User: What surface does the binder cover on this target, a phosphotyrosine protein phosphatase I domain-containing protein from Eubacteriales?

Target: MNILFVCTVNTCRSVMAEAIFNKIESENLIIAKSAGISIIKGSVVTENAAMEILNDLNIDIRGREAISINEDKLRDSDLVLTMTNYSREFIKENFPKYKEKIFSICEYAGVSGEILDPYGSSISVYEKIYRKLKGLMPIVLDKIKEEGRA

Starting minibinder: MSNVSEETVEFLLEFQAEAFRNDKKFYEFWHHFKRFMARNPEAKRLYEEIKAILGAVSPLSMVSDLIESDDPKYQRLLELLVEAVKEFEAEQQ

Modelled complex:
């Protein structure tokens, strides 16, 4: 089973979500990837995001290049989870064929709110976003297993 | 190089950066651009053609390619994109 986490540029939020999910999914039955709606060519994961992942998960992804969403990635994913409602609606509008598999992460987890872009904010804001995503991933994983008829 | 001034290129790149960091602004500009294309058949035709060639998802994901190309179609779409951005910014006043 394949999950795609999506934010606008794929340098922070969705990369954190991918790393956290793959760390807690111990059976390798559900694989997470991440992509951006609209990337800057050659951009990489932000230092702040990479350091949160390194410090918590002991995984060094500095230099990871941003990856753009496309129809193939949506087709090959069983579930698509966006960081915000705006991104969810944008993808549904541009790829209506796949709209039934597209949710915001908070919507899917059954919690209120969104995962807003921390860019330009202090290190503590990046930490709060990371902790929020880390709290959501067990809920997301449990819901996937419940729905996936494992 | 493009027919568009260096100052206009800098304006567009700054707008792109701001929109990429603000999901609401990104989405609102997308809807503005759709309305712009509805009134401008040339923009719609060029956008759809160049989008297919580049495999692009949004008009803002094309910016570097449009700036760097000598192709008249790319340069014309760049001009139209700048016009749409200026309209969007003016409406936000």
């Amino acid at each position: 089973m394949n999950i795609l986490f999506v934010c606008t540029v794929n340098t922070c939020r969705s990369v954190m979500a991918e790393a956290i999910f793959n760390k807690i999914e111990s059976e390798n039955l559900i694989i997470a990837k991440s992509a951006g709606i609209s990337i800057i060519k050659g951009s990489v994961v932000t230092e702040n995001a990479a350091m949160e992942i390194l410090n918590d998960l002991n995984i060094d992804i500095r230099g990871r290049e941003a990856i753009s969403i496309n129809e193939d990635k949506l087709r090959d994913s069983d579930l698509v989870l966006t960081m915000t409602n705006y991104s969810r609606e944008f993808i549904k509008e541009n790829f209506p064929k796949y709209k039934e598999k597209i949710f915001s992460i908070c919507e899917y987890a059954g919690v209120s709110g969104e995962i807003l872009d921390p860019y330009g904010s202090s290190i503590s804001v990046y930490e709060k976003i990371y902790r929020k995503l880390k709290g959501l991933m067990p809920i997301v994983l449990d819901k996937i297993k419940e729905e996936g008829r494992a | 190089m493009s027919n568009v001034s260096e100052e206009t290129v800098e304006f567009l790149l700054e707008f792109q950066a701001e929109a990429f960091r603000n999901d609401k602004k990104f989405y609102e500009f997308w809807h503005h651009f759709k309305r712009f294309m509805a009134r401008n058949p040339e923009a719609k035709r060029l956008y759809e053609e160049i989008k297919a060639i580049l495999g692009a998802v949004s008009p803002l994901s094309m910016v570097s390619d449009l700036i760097e190309s000598d192709d008249p179609k790319y340069q014309r779409l760049l001009e139209l994109l700048v016009e749409a951005v200026k309209e969007f910014e003016a409406e936000q006043q």

Expert: It covers the target's loops around Thr8, Ser38 and Tyr119, along with Arg13 and the helical face from Tyr86 to Asn94. All structures and binding outcomes here are computed, not measured.

User: The binder's Asp23 forms a salt bridge with the target's Arg13 and hydrogen-bonds to Thr8, Thr84 and Ser87, while Lys24 rests on Tyr86. Does D23T/K24F leave binding intact?

Expert: No, predicted binding is severely impaired, and no reliable bound structure emerges. Threonine lacks the charge to pair with Arg13, a plausible cause, though K24F may contribute.

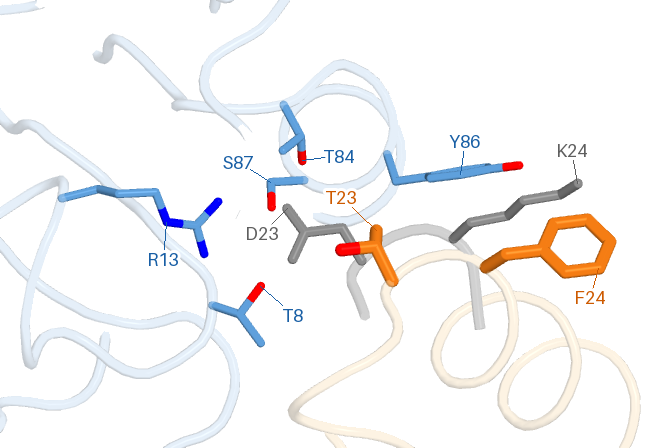
D23T/K24F near Thr8, Arg13 and Tyr86, with old side chains gray, new ones orange and target residues blue. In every panel, a dashed line is a polar contact in that particular model; some don't hold up in repeat predictions, and the text doesn't count them.

User: The binder's Arg21 lies against the target's Tyr119. How does R21M/K24L stack up against the running best, still the starting design?

Expert: Behind it, in the prediction. Met21 and Leu24 keep the tyrosine contacts, but the binder's Tyr27 loses hold of the target's Glu93. Removing two positive charges may disturb the fit.

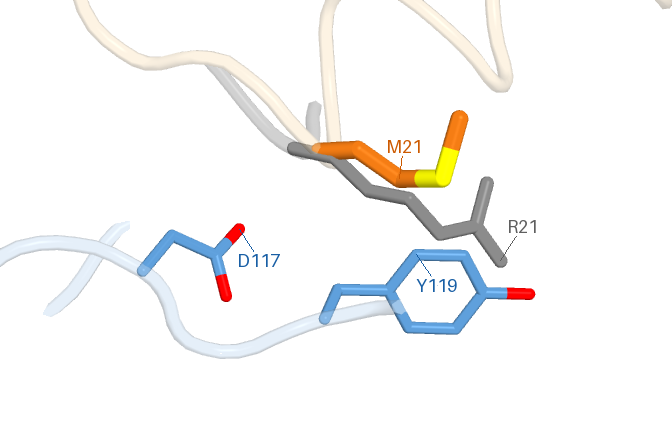
R21M beside the target's Asp117 and Tyr119.

User: The binder's Tyr27 packs against Tyr86, Glu89, Phe90 and Glu93, and Trp30 against Phe90 and Asn94. Both hydrogen-bond to Glu93. If we make Y27R/W30H, do we lose affinity?

Expert: Yes, predicted affinity falls sharply, and the binder finds no dependable placement. This helical face probably needs broad aromatic cover that arginine and the smaller histidine cannot supply.

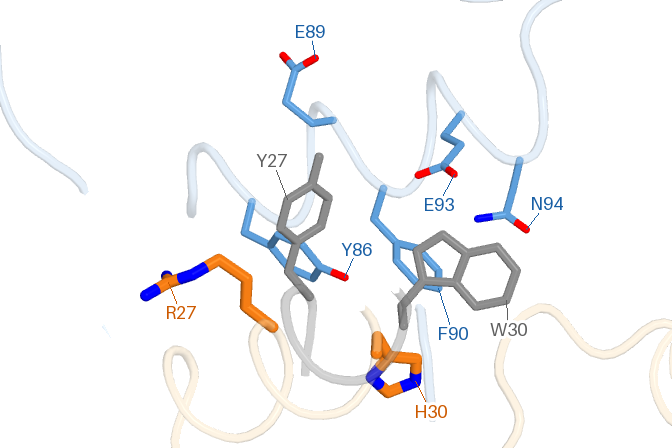
Y27R/W30H facing the target's Tyr86, Phe90 and Glu93.

User: Would D23L/Y27I, replacing the partners of the target's Arg13 and Glu93, bind better or worse than the running best?

Expert: Much worse, by prediction, with no trustworthy arrangement of the complex. Neither hydrocarbon side chain can form a salt bridge or hydrogen bond, so either loss could be responsible.

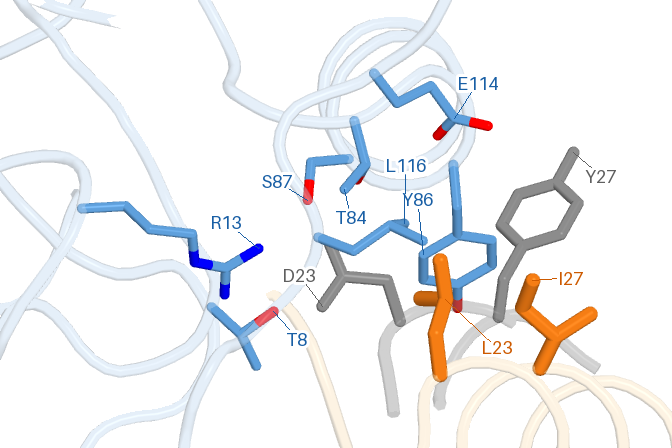
D23L/Y27I with the target's Thr8, Arg13 and Tyr86.

User: Arg21 touches only the target's Tyr119. How would R21H change the interaction?

Expert: It is predicted to strengthen it greatly. His21 keeps Tyr119 and also packs against and hydrogen-bonds to the target's Asp117. The compact ring seems to place a polar nitrogen well, despite the binder's Asp23 now lying near that like charge. This becomes the running best.

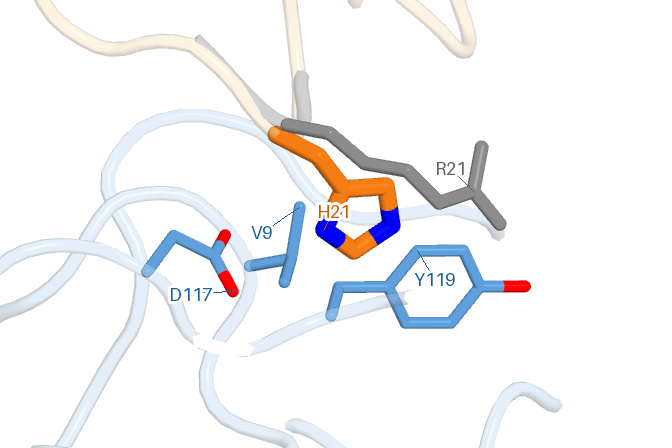
R21H beside the target's Val9, Asp117 and Tyr119.

User: The binder's Phe26 sits against Thr8, Ile37, Ser38 and Phe90, and Val57 against Ile69, Phe90 and Phe95. How would binding shift with F26M/V57I?

Expert: It would likely weaken a great deal. Ile57 adds the target's Ile37, but Met26 only grazes Thr8 and Ser38. The lost ring packing is the likelier cause, although the mutations come together.

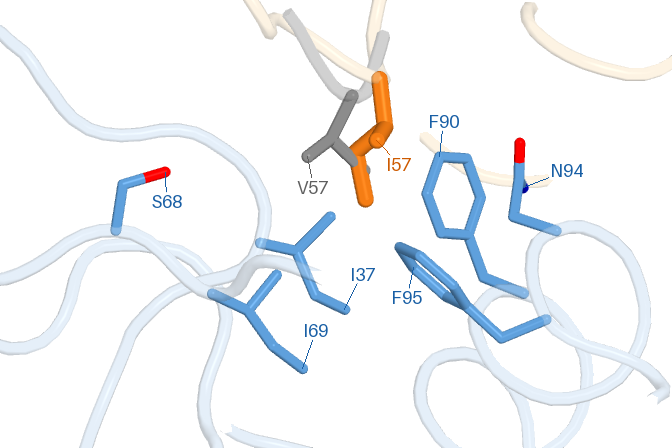
V57I among the target's Ile37, Ile69, Phe90 and Phe95.

User: The binder's Phe20 covers Val9 and Ser38 through Ile40, and Asp23 still pairs with Arg13. Does F20W/D23E leave binding intact?

Expert: No, modelled binding is badly impaired. Yet Trp20 adds hydrogen bonds to Ser38, and Glu23 keeps the salt bridge and hydrogen bonds. The larger side chains may displace neighbors, since His21 stops packing on the target's Asp117 and Phe26 leaves Thr8.

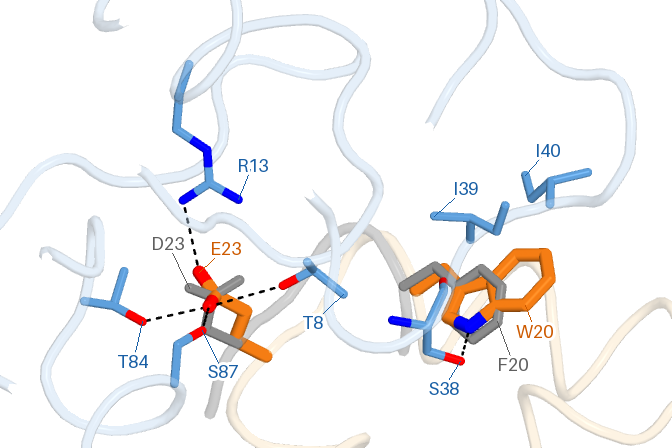
F20W/D23E near the target's Thr8, Arg13 and Ser38.

User: His21 engages the target's Asp117 and Tyr119. How does H21S compare with the running best?

Expert: It is predicted to fall far behind. Ser21 touches Tyr119 but loses Asp117, presumably being too short. Arginine and methionine also miss that hydrogen bond, which supports its importance.

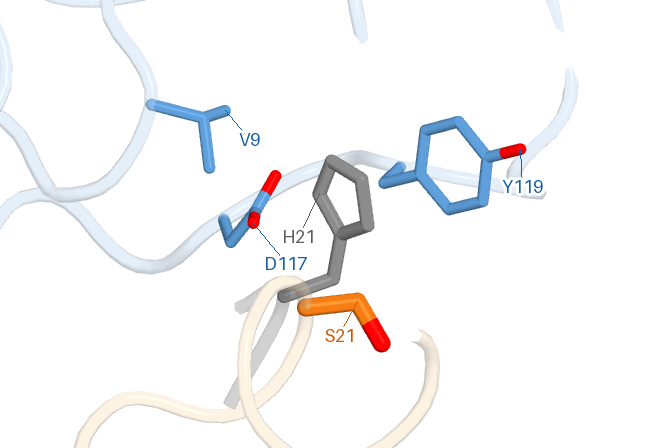
H21S beside the target's Asp117 and Tyr119.

User: The binder's Gln16 just brushes Ile40, and Phe20 lies across Val9 and the Ser38 loop. If we make Q16R/F20N, do we lose affinity?

Expert: No, predicted affinity rises. Arg16 packs on Ile40, while Asn20 touches Thr8 and Val9 and hydrogen-bonds to Ser38 and its backbone. His21 also reaches Val9. A small amide may suit the loop while arginine takes over covering Ile40, but their contributions cannot be separated. Both join the running best.

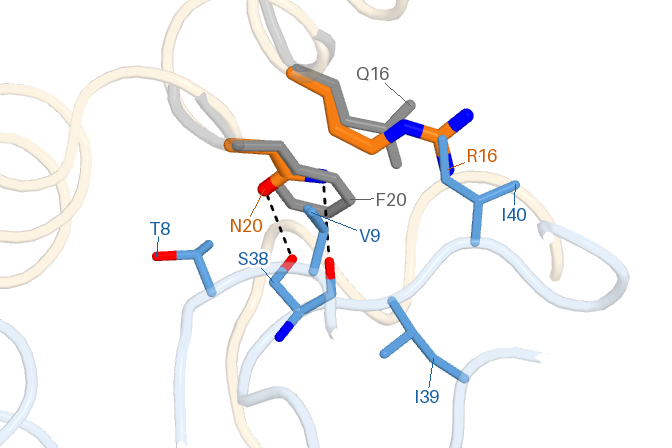
Q16R/F20N along the target's Val9, Ser38 and Ile40.

User: The binder's Glu18 and Ala56 make no lasting target contact. Would E18R/A56V bind better or worse?

Expert: Better, according to the prediction, so both carry forward. Arg18 still makes no steady contact and Val56 only skims the target's Ser68. Nearby contacts shift, with the binder's Ser58 regaining a hydrogen bond to Ser38, but they offer no clear explanation.

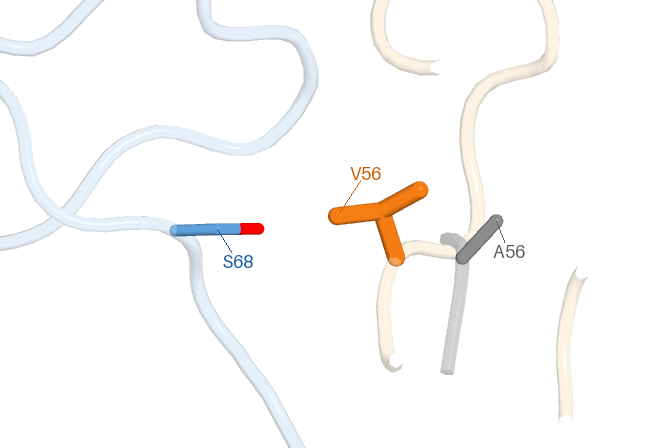
A56V near the target's Ser68.

User: Asn20 hydrogen-bonds to the target's Ser38, and Asp23 pairs with Arg13. How would N20Y/D23Q change the interaction?

Expert: It is expected to weaken it. Tyr20 touches more of the loop and Gln23 hydrogen-bonds to Thr8, Thr84 and Ser87, but the salt bridge disappears. The extra contacts may not repay the lost charge pairing, or tyrosine may be too bulky.

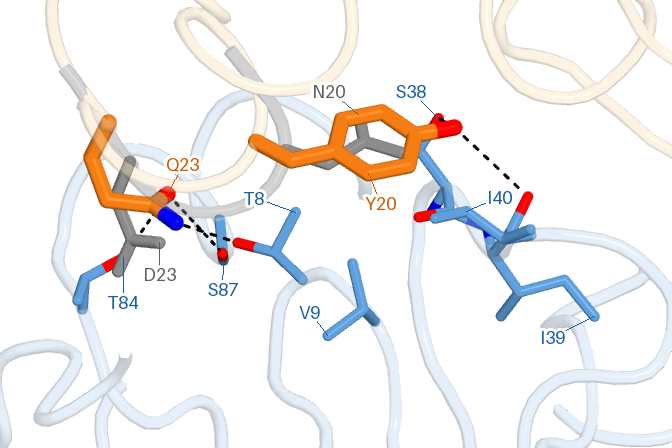
N20Y/D23Q near the target's Thr8, Ser38 and Thr84.

User: Phe26 now contacts the target's Ile37, Ser38 and Phe90. How would binding shift with D23Q/F26H, which also replaces the partner of Arg13?

Expert: It would probably weaken drastically. Gln23 loses both the salt bridge and the hydrogen bonds. His26 keeps the same neighbors, but its polar ring may suit Ile37 and Phe90 poorly.

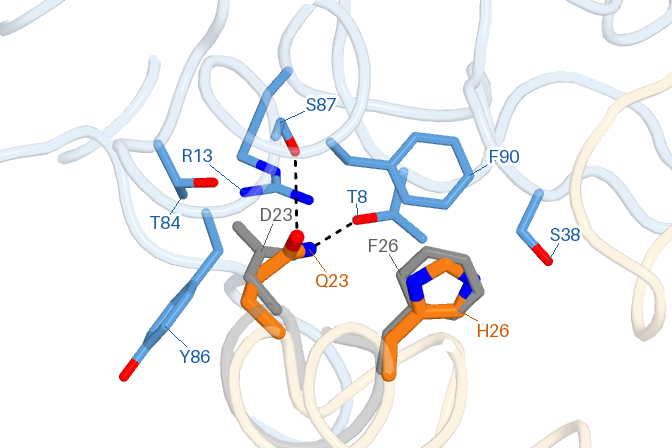
D23Q/F26H with the target's Arg13, Ser38 and Phe90.

User: Val56 lightly touches the target's Ser68. Does V56L leave binding intact?

Expert: Yes, predicted binding is essentially untouched. Leu56 also just skims Ser68, suggesting that extra bulk finds little to pack against at this edge. The running best keeps valine.

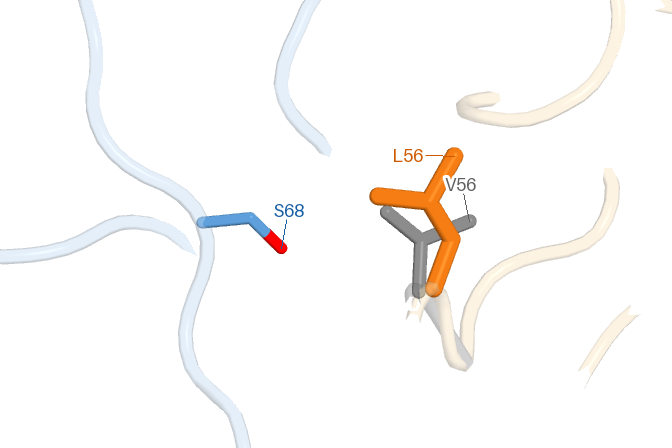
V56L near the target's Ser68.

User: The binder's Ser58 hydrogen-bonds to Ser38, and Leu60 grazes Ser38 and Ile39. How does S58T/L60Y stack up against the running best?

Expert: Far behind, as modelled. Thr58 keeps the hydrogen bond and adds Ile37 and Phe90, while Tyr60 hardly meets the target. The binder's Val57 loses Phe90, so crowding is possible, but the cause is uncertain.

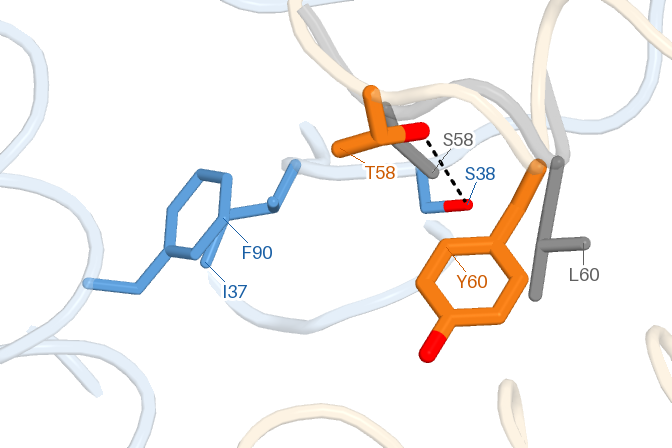
S58T/L60Y near the target's Ile37, Ser38 and Phe90.

User: Trp30 lies on the target's Phe90 and Asn94. If we make W30L, do we lose affinity?

Expert: Yes, computed affinity drops steeply. Leu30 retains Phe90, but both it and the binder's Val57 lose Asn94. This lone mutation suggests that the broad indole matters, consistent with the earlier candidate carrying histidine here.

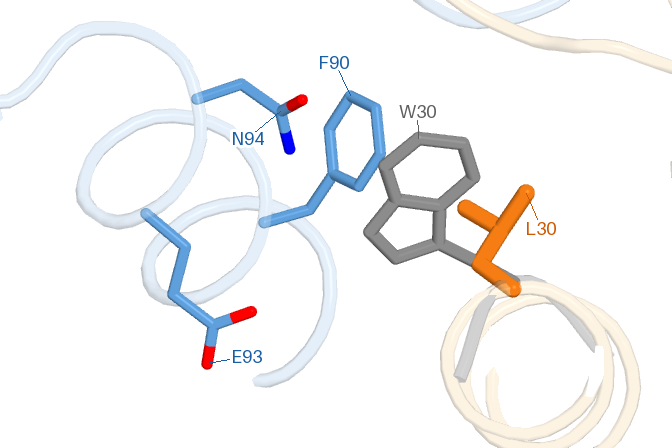
W30L facing the target's Phe90, Glu93 and Asn94.

User: The binder's Ser61 hydrogen-bonds to the backbone of Ile39, and Ser64 brushes Lys41. Would S61F/S64D bind better or worse?

Expert: Neither; the prediction is about the same. Phe61 packs on Ser38, Ile39, Lys41 and Ser68 and makes a backbone hydrogen bond with Ser38, while Asp64 only grazes Ile40 and Lys41. The new contacts may merely offset the lost bond to Ile39. The running best stays.

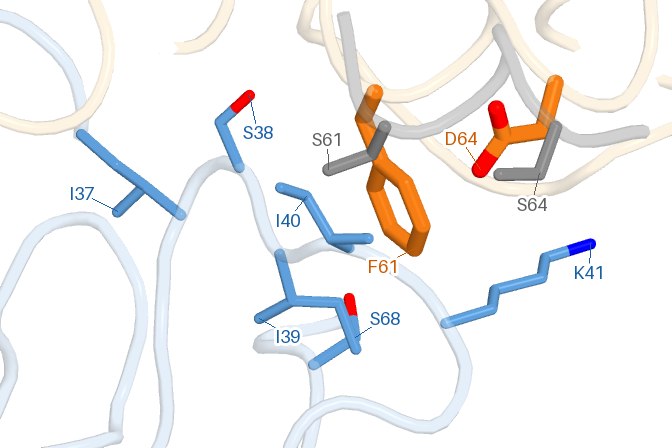
S61F/S64D beside the target's Ser38, Ile39, Lys41 and Ser68.

User: Which design comes out best overall?

Expert: The one carrying Q16R/E18R/F20N/R21H/A56V, which is predicted to bind far better than the start, with a confidently modelled interface.

Final design: MSNVSEETVEFLLEFRARANHNDKKFYEFWHHFKRFMARNPEAKRLYEEIKAILGVVSPLSMVSDLIESDDPKYQRLLELLVEAVKEFEAEQQ

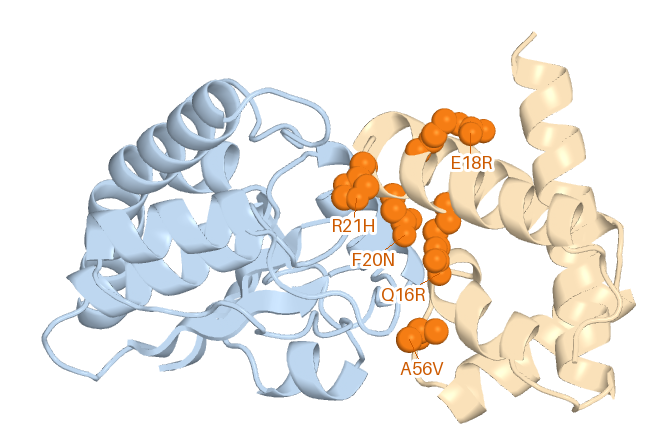
The final complex, with the target pale blue, the binder pale orange and side chains that differ from the start as orange spheres.

User: What does this target want from a binder?

Expert: The predictions favor histidine at binder position 21, reaching the target's Asp117 and Tyr119, and aspartate at 23, pairing with Arg13 and hydrogen-bonding to Thr8 and Thr84. Every candidate replacing Asp23 fares worse, even with glutamate, though each carries another mutation.

They also favor aromatic side chains at 26, 27 and 30 over the target's Phe90 and its neighbors, with the clearest evidence for Trp30. Along the target's Ser38 loop, they favor Arg16 together with Asn20, and keeping the small Ser58. Arg18 and Val56 help as a pair, for unclear reasons.

The changes to avoid are removing the charge at 23, shrinking the aromatics and giving up the histidine's hydrogen bond. Added bulk at the edges, as at 56 or 61, brings no predicted gain.